Side-chain swaps in an antibody Fv modelled against YoeB

Target, the putative mRNA interferase YoeB: MSQKTKLQNKKAATENAQVSFTTIGWEDFEHWRASDTKIHAEICRLIGECMRTPFEGLGKPEPLKGDLSGYWSRRITKEHRFVYYFSAGMLTVIACRYHY

Starting Fv: VH: QVQLTESGPGLVAPSQSLSITCTVSGFSLTKYFVHWVRQPPGKGLEWLVVIDPFGNKGYNSALKSRLSISKDNSKSQVFLKMNSLQTDDTAMYYCARRKGGLYWGQGTTLTVSS VL: DIELTQSPATLSVTPGDSVSLSCRASQSVSKSLHWYQQKSHESPRLLIKYASTLESGIPSRFSGSGSGTDFTLSINSVETEDFGMYFCQQQALLRSTFGGGTKLEIK

Predicted starting complex, target first:
């Protein structure tokens, strides 16, 4: 198996990654879609960034600690954080309104 | 449709352990946070613990050393355990799912008495 | 942990009165505060979420306000079915606390 084939298989697996929402994450997402299109667009941008590079990139991603260990956070605004979980090719949006 | 049903031992002697099960239907434990809250007779609500879809947990700090929570997603069950029971652990115990705020089961009574 | 102080502990009113119940947080919780009603022998029922959003099915005589540390639940023209306990709740992702409650009773 060539290195180019291995790279293409990795890209295909990444392109087939899934996005899921907890109920908190979904309600927050719908809140922003209805109330602030700029924040909603930023969340969508962060989702795309997480799918490309789950632990680096936009929004100053950081792992959370203590009881929140296992979650990651990216900045949406001063007041609001994008809290997510990423494992096995699946992004789960935990919450995207207020601080954790 | 959506239901949470608590079941537990009813009566337990001091120093023993509590084991309560919350059986849920109409929603998935892979998408919802589930909380435990208790209420001593004639008193207010005391938050105990939460479990998220992935098994991450948060605890009431005053009770953390005595509490544990786990779940079985395939059986739609959340389990609360509390060790070293005393008479002041006598309360109604509720499980609740979070959807913005909390949506509560009917609760189950625990009496800790000799 | 964040402490919530509810006042008054008991509020005695006649049906038709308008009332306000207070919840004060020991530190800012932004708008992550919910209100519950509990009648005798019943589980708590969600009234207001995120400080001011009325839950579906709750009468419009209930309203909530506040942000940060000071929150108010208002009942315009109390009805006989409104008597019972009222609790506020601070809600973080993996932490929560309840206030001590306010009992609303008939005068």
């Amino acid at each position: 198996m060539s290195q180019k084939t291995k790279l293409q298989n990795k890209k295909a697996a990444t392109e087939n990654a899934q996005v899921s929402f907890t109920t908190i994450g979904w309600e927050d997402f719908e809140h922003w879609r209805a109330s602030d299109t700029k924040i909603h667009a930023e969340i969508c941008r962060l989702i795309g960034e997480c799918m490309r590079t789950p632990f680096e990139g936009l929004g100053k991603p950081e792992p959370l600690k203590g009881d929140l260990s296992g979650y990651w956070s990216r900045r949406i605004t001063k007041e609001h954080r994008f809290v997510y979980y990423f494992s096995a090719g699946m992004l789960t949006v935990i919450a995207c309104r207020y601080h954790y | 449709q959506v239901q949470l049903t608590e079941s537990g031992p009813g009566l337990v002697a001091p120093s023993q352990s509590l084991s309560i099960t919350c059986t849920v239907s109409g929603f998935s434990l892979t998408k919802y946070f589930v909380h435990w809250v208790r209420q001593p007779p004639g008193k207010g609500l005391e938050w105990l613990v939460v479990i998220d879809p992935f098994g991450n947990k948060g605890y009431n700090s005053a009770l953390k050393s005595r509490l544990s929570i786990s779940k079985d997603n395939s059986k739609s069950q959340v389990f609360l355990k509390m060790n070293s029971l005393q008479t002041d652990d006598t309360a109604m115990y509720y499980c609740a799912r979070r959807k913005g705020g909390l949506y509560w089961g009917q609760g189950t009574t625990l009496t800790v008495s000799s | 942990d964040i402490e919530l102080t509810q006042s008054p502990a008991t509020l005695s009113v006649t049906p038709g009165d308008s009332v306000s119940l207070s919840c004060r947080a020991s530190q800012s919780v932004s708008k992550s505060l919910h209100w519950y009603q509990q009648k005798s022998h019943e589980s708590p029922r969600l009234l207001i979420k995120y400080a001011s959003t009325l839950e579906s099915g709750i009468p419009s005589r209930f309203s909530g306000s506040g942000s940060g540390t000071d929150f108010t639940l208002s009942i315009n023209s109390v009805e006989t079915e409104d008597f019972g306990m009222y609790f506020c709740q601070q809600q973080a992702l993996l932490r929560s606390t309840f206030g001590g409650g306010t009992k609303l009773e008939i005068k």

The site combines helical target residues (Thr23, Ile24, Glu27, Asp28), a largely nonpolar strand surface (including Val83, Tyr85, Thr92, Ile94 and Ala95) and loop residues (including Thr22, Asp67, Leu68, Tyr71, Glu79, Arg97, Tyr98 and Tyr100). HC and LC denote the binder's heavy and light chains, each numbered sequentially rather than by an antibody scheme. All structures and binding effects described here are computed, not measured. Each design is compared with the parent sequence, meaning the best one up to that point.

(1) LC L94F enlarges a CDR-L3 leucine that lies against target Asp67, Leu68 and Tyr71. The design is a much poorer predicted binder. The phenylalanine still reaches target Leu68 and Tyr71 but not Asp67, and the pose shifts, separating HC Lys99 from target Glu27 and LC Leu93 from target Tyr71. The rigid ring probably cannot fit where leucine does without displacing the Fv.

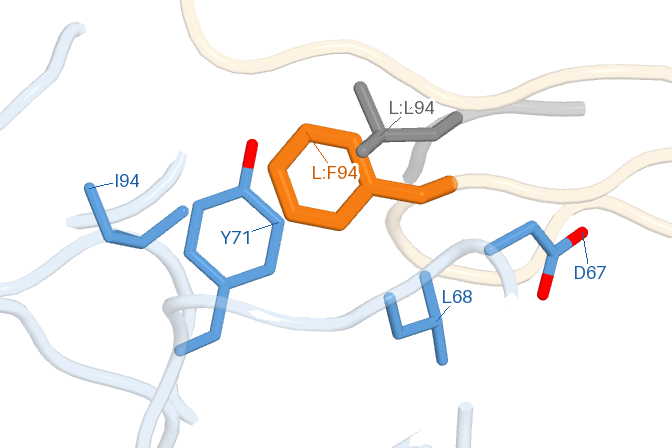
LC L94F near target Asp67, Leu68, Tyr71 and Ile94, with the old side chain in gray, the new one in orange and target residues in blue. Dashes in these pictures mark polar contacts in a single prediction; the text counts only contacts that most of the models share.

(2) LC Y50I replaces a CDR-L2 tyrosine that only grazes target Asp28, Arg97 and Tyr98. The modelled interface deteriorates sharply, and the Fv can no longer be placed reliably. Such light contact does not readily explain the loss, although the ring may help to shape the surrounding binding surface.

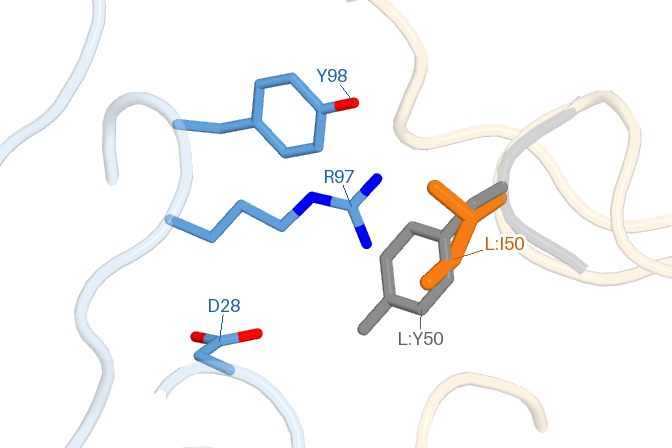
LC Y50I, overlaid on the parent pose, with target Asp28, Arg97 and Tyr98.

(3) HC K57R exchanges one basic residue for another in CDR-H2, where the lysine makes marginal contact with target Asp67. Predicted binding is essentially unchanged, and the parent sequence is retained. Arginine stays just as peripheral, which suggests that the form of the positive charge matters little here.

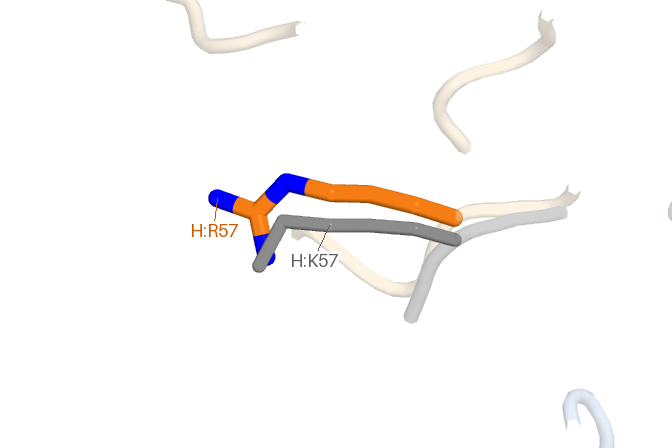
HC K57R, with no target residue near enough to be drawn.

(4) HC R98T shortens and neutralizes a CDR-H3 arginine that rests on target Ile24. The swap is predicted to destabilize the complex severely, leaving no dependable pose. The long aliphatic stem of arginine can cover a nonpolar neighbor, and threonine may lack the reach, though the charge is lost as well.

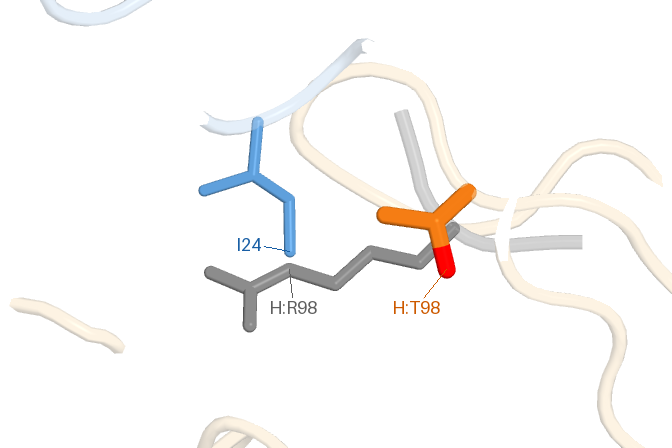
HC R98T beside target Ile24.

(5) HC K99E reverses the charge of the next CDR-H3 residue, which lies against target Glu27. The result is a far poorer predicted binder whose position on the target is uncertain. Repulsion between the new carboxylate and target Glu27 is a likely cause.

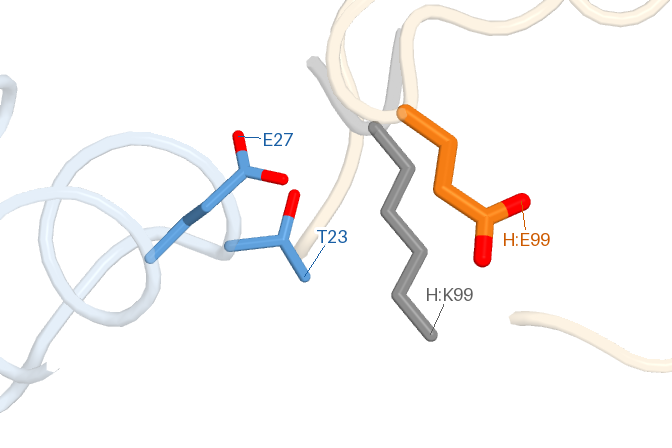
HC K99E with target Thr23 and Glu27.

(6) HC R98F puts an aromatic ring in place of the arginine that contacts target Ile24. The modelled interface deteriorates greatly, and no credible binding mode emerges. Phenylalanine is large and could in principle pack against isoleucine, so bulk alone does not appear to replace what arginine provides.

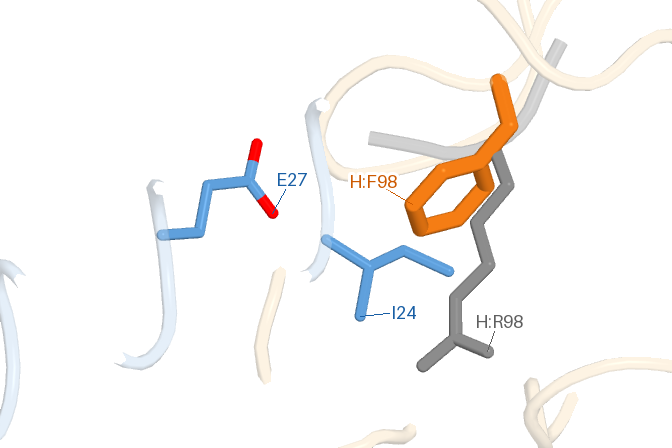
HC R98F with target Ile24 and Glu27.

(7) HC P53Y replaces a CDR-H2 proline that brushes target Thr22. This swap is predicted to be strongly destabilizing, and the pose becomes unreliable. Proline restricts the backbone between HC Asp52 and HC Phe54, both of which contact the target. Tyrosine may loosen that turn or crowd the adjacent target strands.

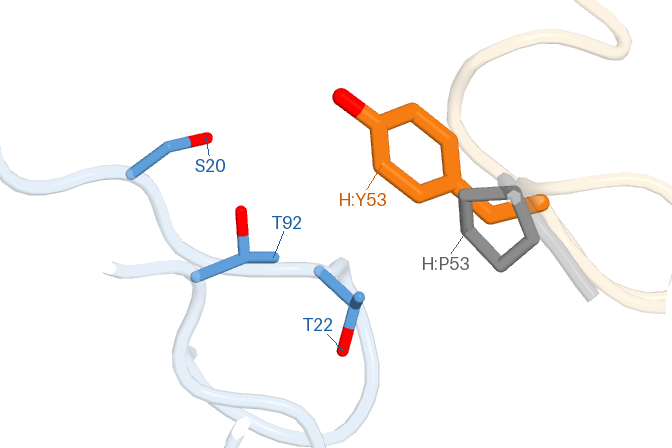
HC P53Y with target Ser20, Thr22 and Thr92.

(8) HC D52N converts an aspartate to its amide, at a CDR-H2 position that both packs against and hydrogen-bonds to target Tyr71. The design is a much poorer predicted binder, without a well-defined pose. Because the size barely changes, the carboxylate itself seems to matter, perhaps as a stronger acceptor for the tyrosine hydroxyl or as a brace for the loop.

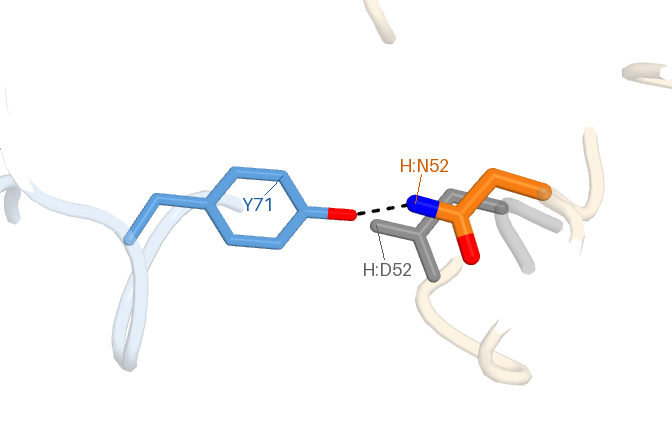
HC D52N beside target Tyr71.

(9) LC L93K introduces a charge at a CDR-L3 leucine nestled among target Leu68, Tyr71, Val83, Ile94, Ala95 and Tyr100. The modelled interface deteriorates drastically, and no trustworthy placement remains. This pocket is nonpolar and aromatic, so lysine would probably have to shed water with no acidic partner to compensate.

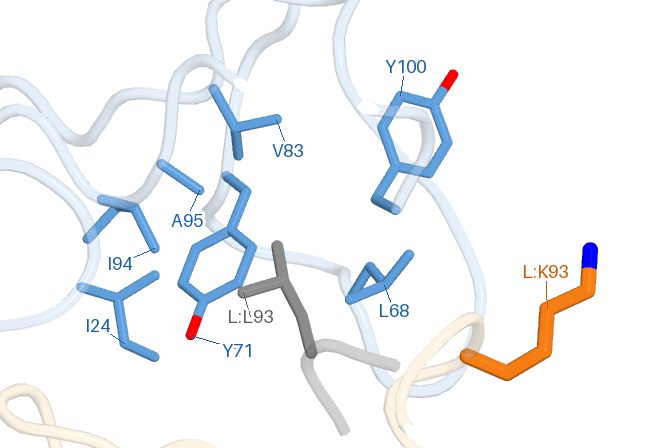
LC L93K, overlaid on the parent pose, with target Ile24, Leu68, Tyr71, Val83, Ile94, Ala95 and Tyr100.

(10) HC R98I offers target Ile24 a branched hydrophobic partner in place of the arginine lying against it. The complex is predicted to be greatly destabilized, again with no reliable pose. Polar, aromatic and aliphatic replacements all fare alike, so arginine's length, flexibility or charge probably serves a role that the Ile24 contact does not reveal.

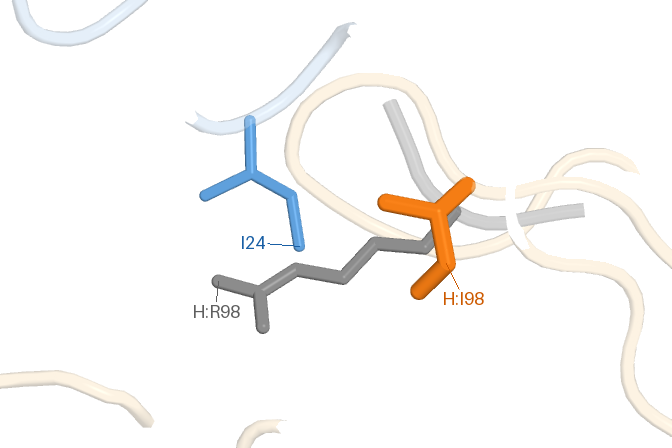
HC R98I beside target Ile24.

(11) LC A92S adds a hydroxyl to a CDR-L3 alanine at the fringe of target Tyr100. The design is a better predicted binder and becomes the parent sequence. The serine itself remains in only slight contact with Tyr100. Elsewhere, HC Phe54 gains packing on target Tyr71 and HC Asn56 hydrogen-bonds to the backbone of target Asp67, while LC Leu93 loses touch with Tyr71. The benefit therefore looks indirect, possibly a small resettling of the loops.

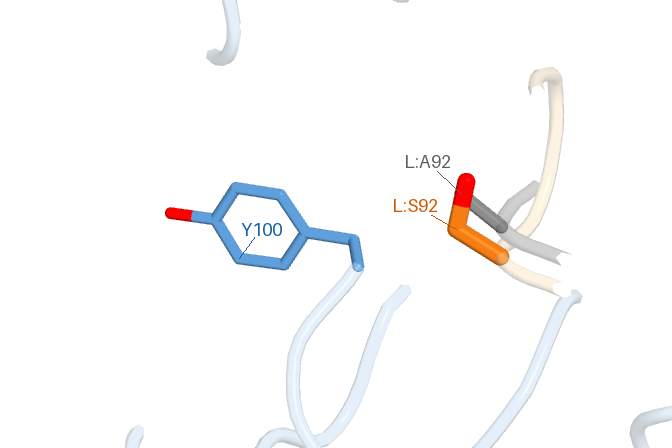
LC A92S beside target Tyr100.

(12) LC S30N lengthens a CDR-L1 serine that hydrogen-bonds to target Glu79. The modelled interface deteriorates, and the swap is not kept. Asparagine gives up that bond and leans on target Tyr98, while LC Tyr50 loses the packing it has on Tyr98 in the parent sequence. The short hydroxyl side chain appears better matched to the position of the glutamate.

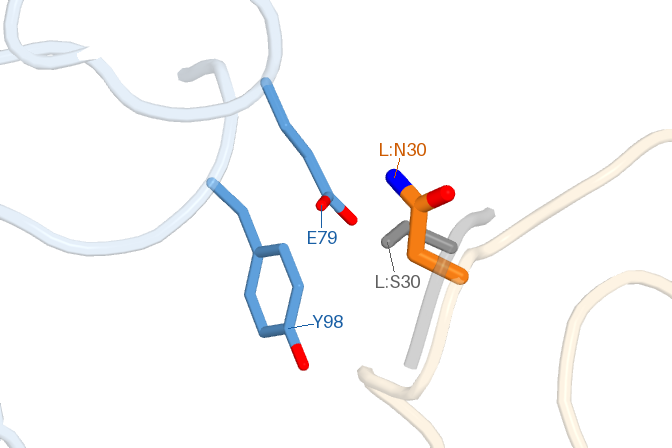
LC S30N with target Glu79 and Tyr98.

(13) HC Y32S removes the ring of a CDR-H1 tyrosine that sits against target Thr23. The swap is predicted to stabilize the complex substantially and joins LC A92S in the parent sequence. Serine now hydrogen-bonds to Thr23, although the bond from HC Asn56 to target Asp67 disappears. A small polar group probably suits this threonine better than a bulky ring, and may let the loop sit closer.

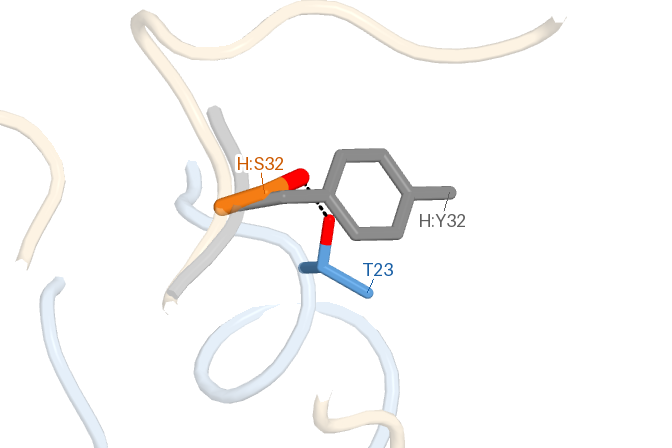
HC Y32S beside target Thr23.

(14) HC G100D adds an acidic side chain to a CDR-H3 glycine whose backbone hydrogen-bonds to target Glu27. Predicted binding stays about level, so the parent sequence stands. The aspartate lies near the like-charged Glu27, which loses a salt bridge with the framework residue LC Lys49 but gains packing and a salt bridge from HC Lys99. This exchange of partners may offset the repulsion.

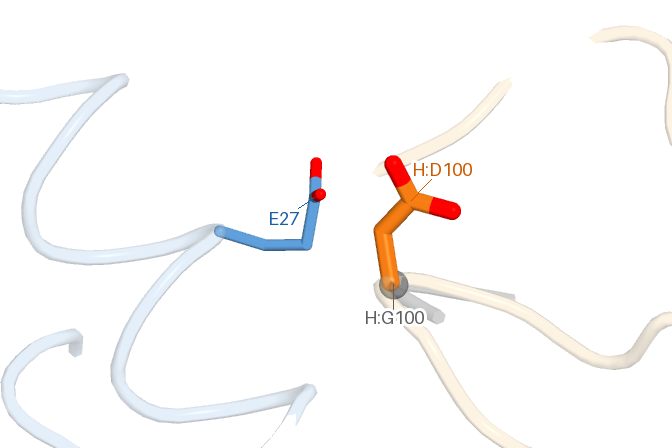
HC G100D beside target Glu27.

(15) HC K99R preserves the charge of a lysine that, in the current parent sequence, rests on target Thr23. The modelled interface neither improves nor deteriorates appreciably, and the swap is not carried forward. Arginine forms a salt bridge with target Glu27, and HC Arg98 gains a backbone hydrogen bond to target Thr23, but HC Ser32 loses its bond to that threonine. The gains and the loss plausibly cancel. Together with K99E, this suggests that the sign of the charge matters more than which basic residue carries it.

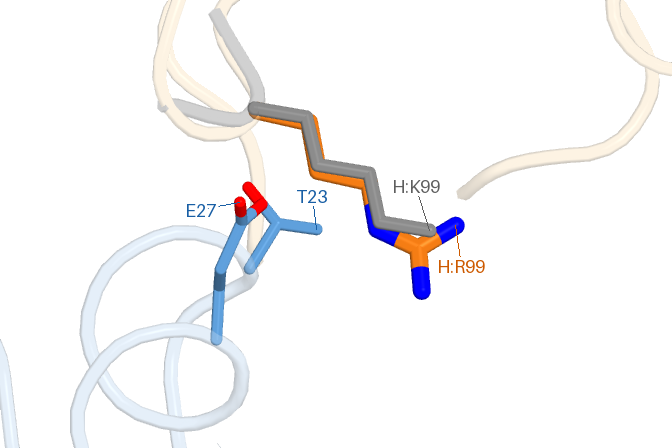
HC K99R with target Thr23 and Glu27.

The best design is number 13, which carries LC A92S and HC Y32S. It is a far better predicted binder than the starting Fv, and its interface is modelled with confidence.

Final Fv: VH: QVQLTESGPGLVAPSQSLSITCTVSGFSLTKSFVHWVRQPPGKGLEWLVVIDPFGNKGYNSALKSRLSISKDNSKSQVFLKMNSLQTDDTAMYYCARRKGGLYWGQGTTLTVSS VL: DIELTQSPATLSVTPGDSVSLSCRASQSVSKSLHWYQQKSHESPRLLIKYASTLESGIPSRFSGSGSGTDFTLSINSVETEDFGMYFCQQQSLLRSTFGGGTKLEIK

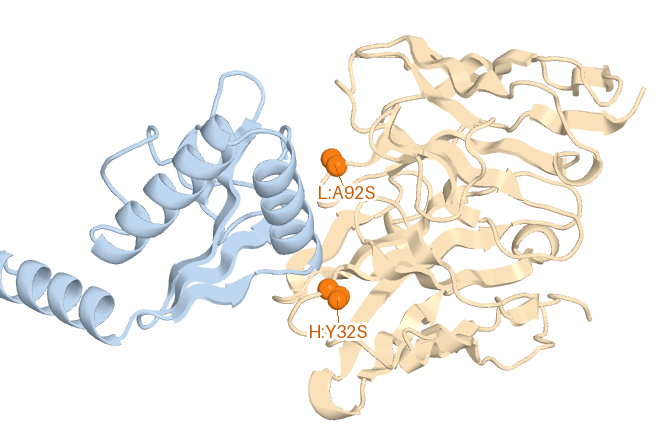
The final complex, with the target in pale blue, the binder in pale orange and side chains that differ from the start as orange spheres.

Against this site, the predictions favor a nonpolar center bordered by closely matched polar groups. LC Leu93 and Leu94 suit the surface around target Leu68, where lysine at the former or phenylalanine at the latter is costly. HC Phe33 and Phe54 cover target Ile94 and its neighbors, although neither is varied here. Serines are preferred at HC 32, facing target Thr23, at LC 30, facing target Glu79, and, apparently indirectly, at LC 92. Target Tyr71 pairs better with aspartate than asparagine at HC 52.

The predictions also favor keeping HC Arg98 over target Ile24, HC Pro53 by target Thr22 and LC Tyr50 against target Arg97 and Tyr98. Near target Glu27, either lysine or arginine serves at HC 99 and glutamate should be avoided, whereas aspartate at HC 100 is tolerated without benefit. The two basic residues are likewise interchangeable at the peripheral HC 57.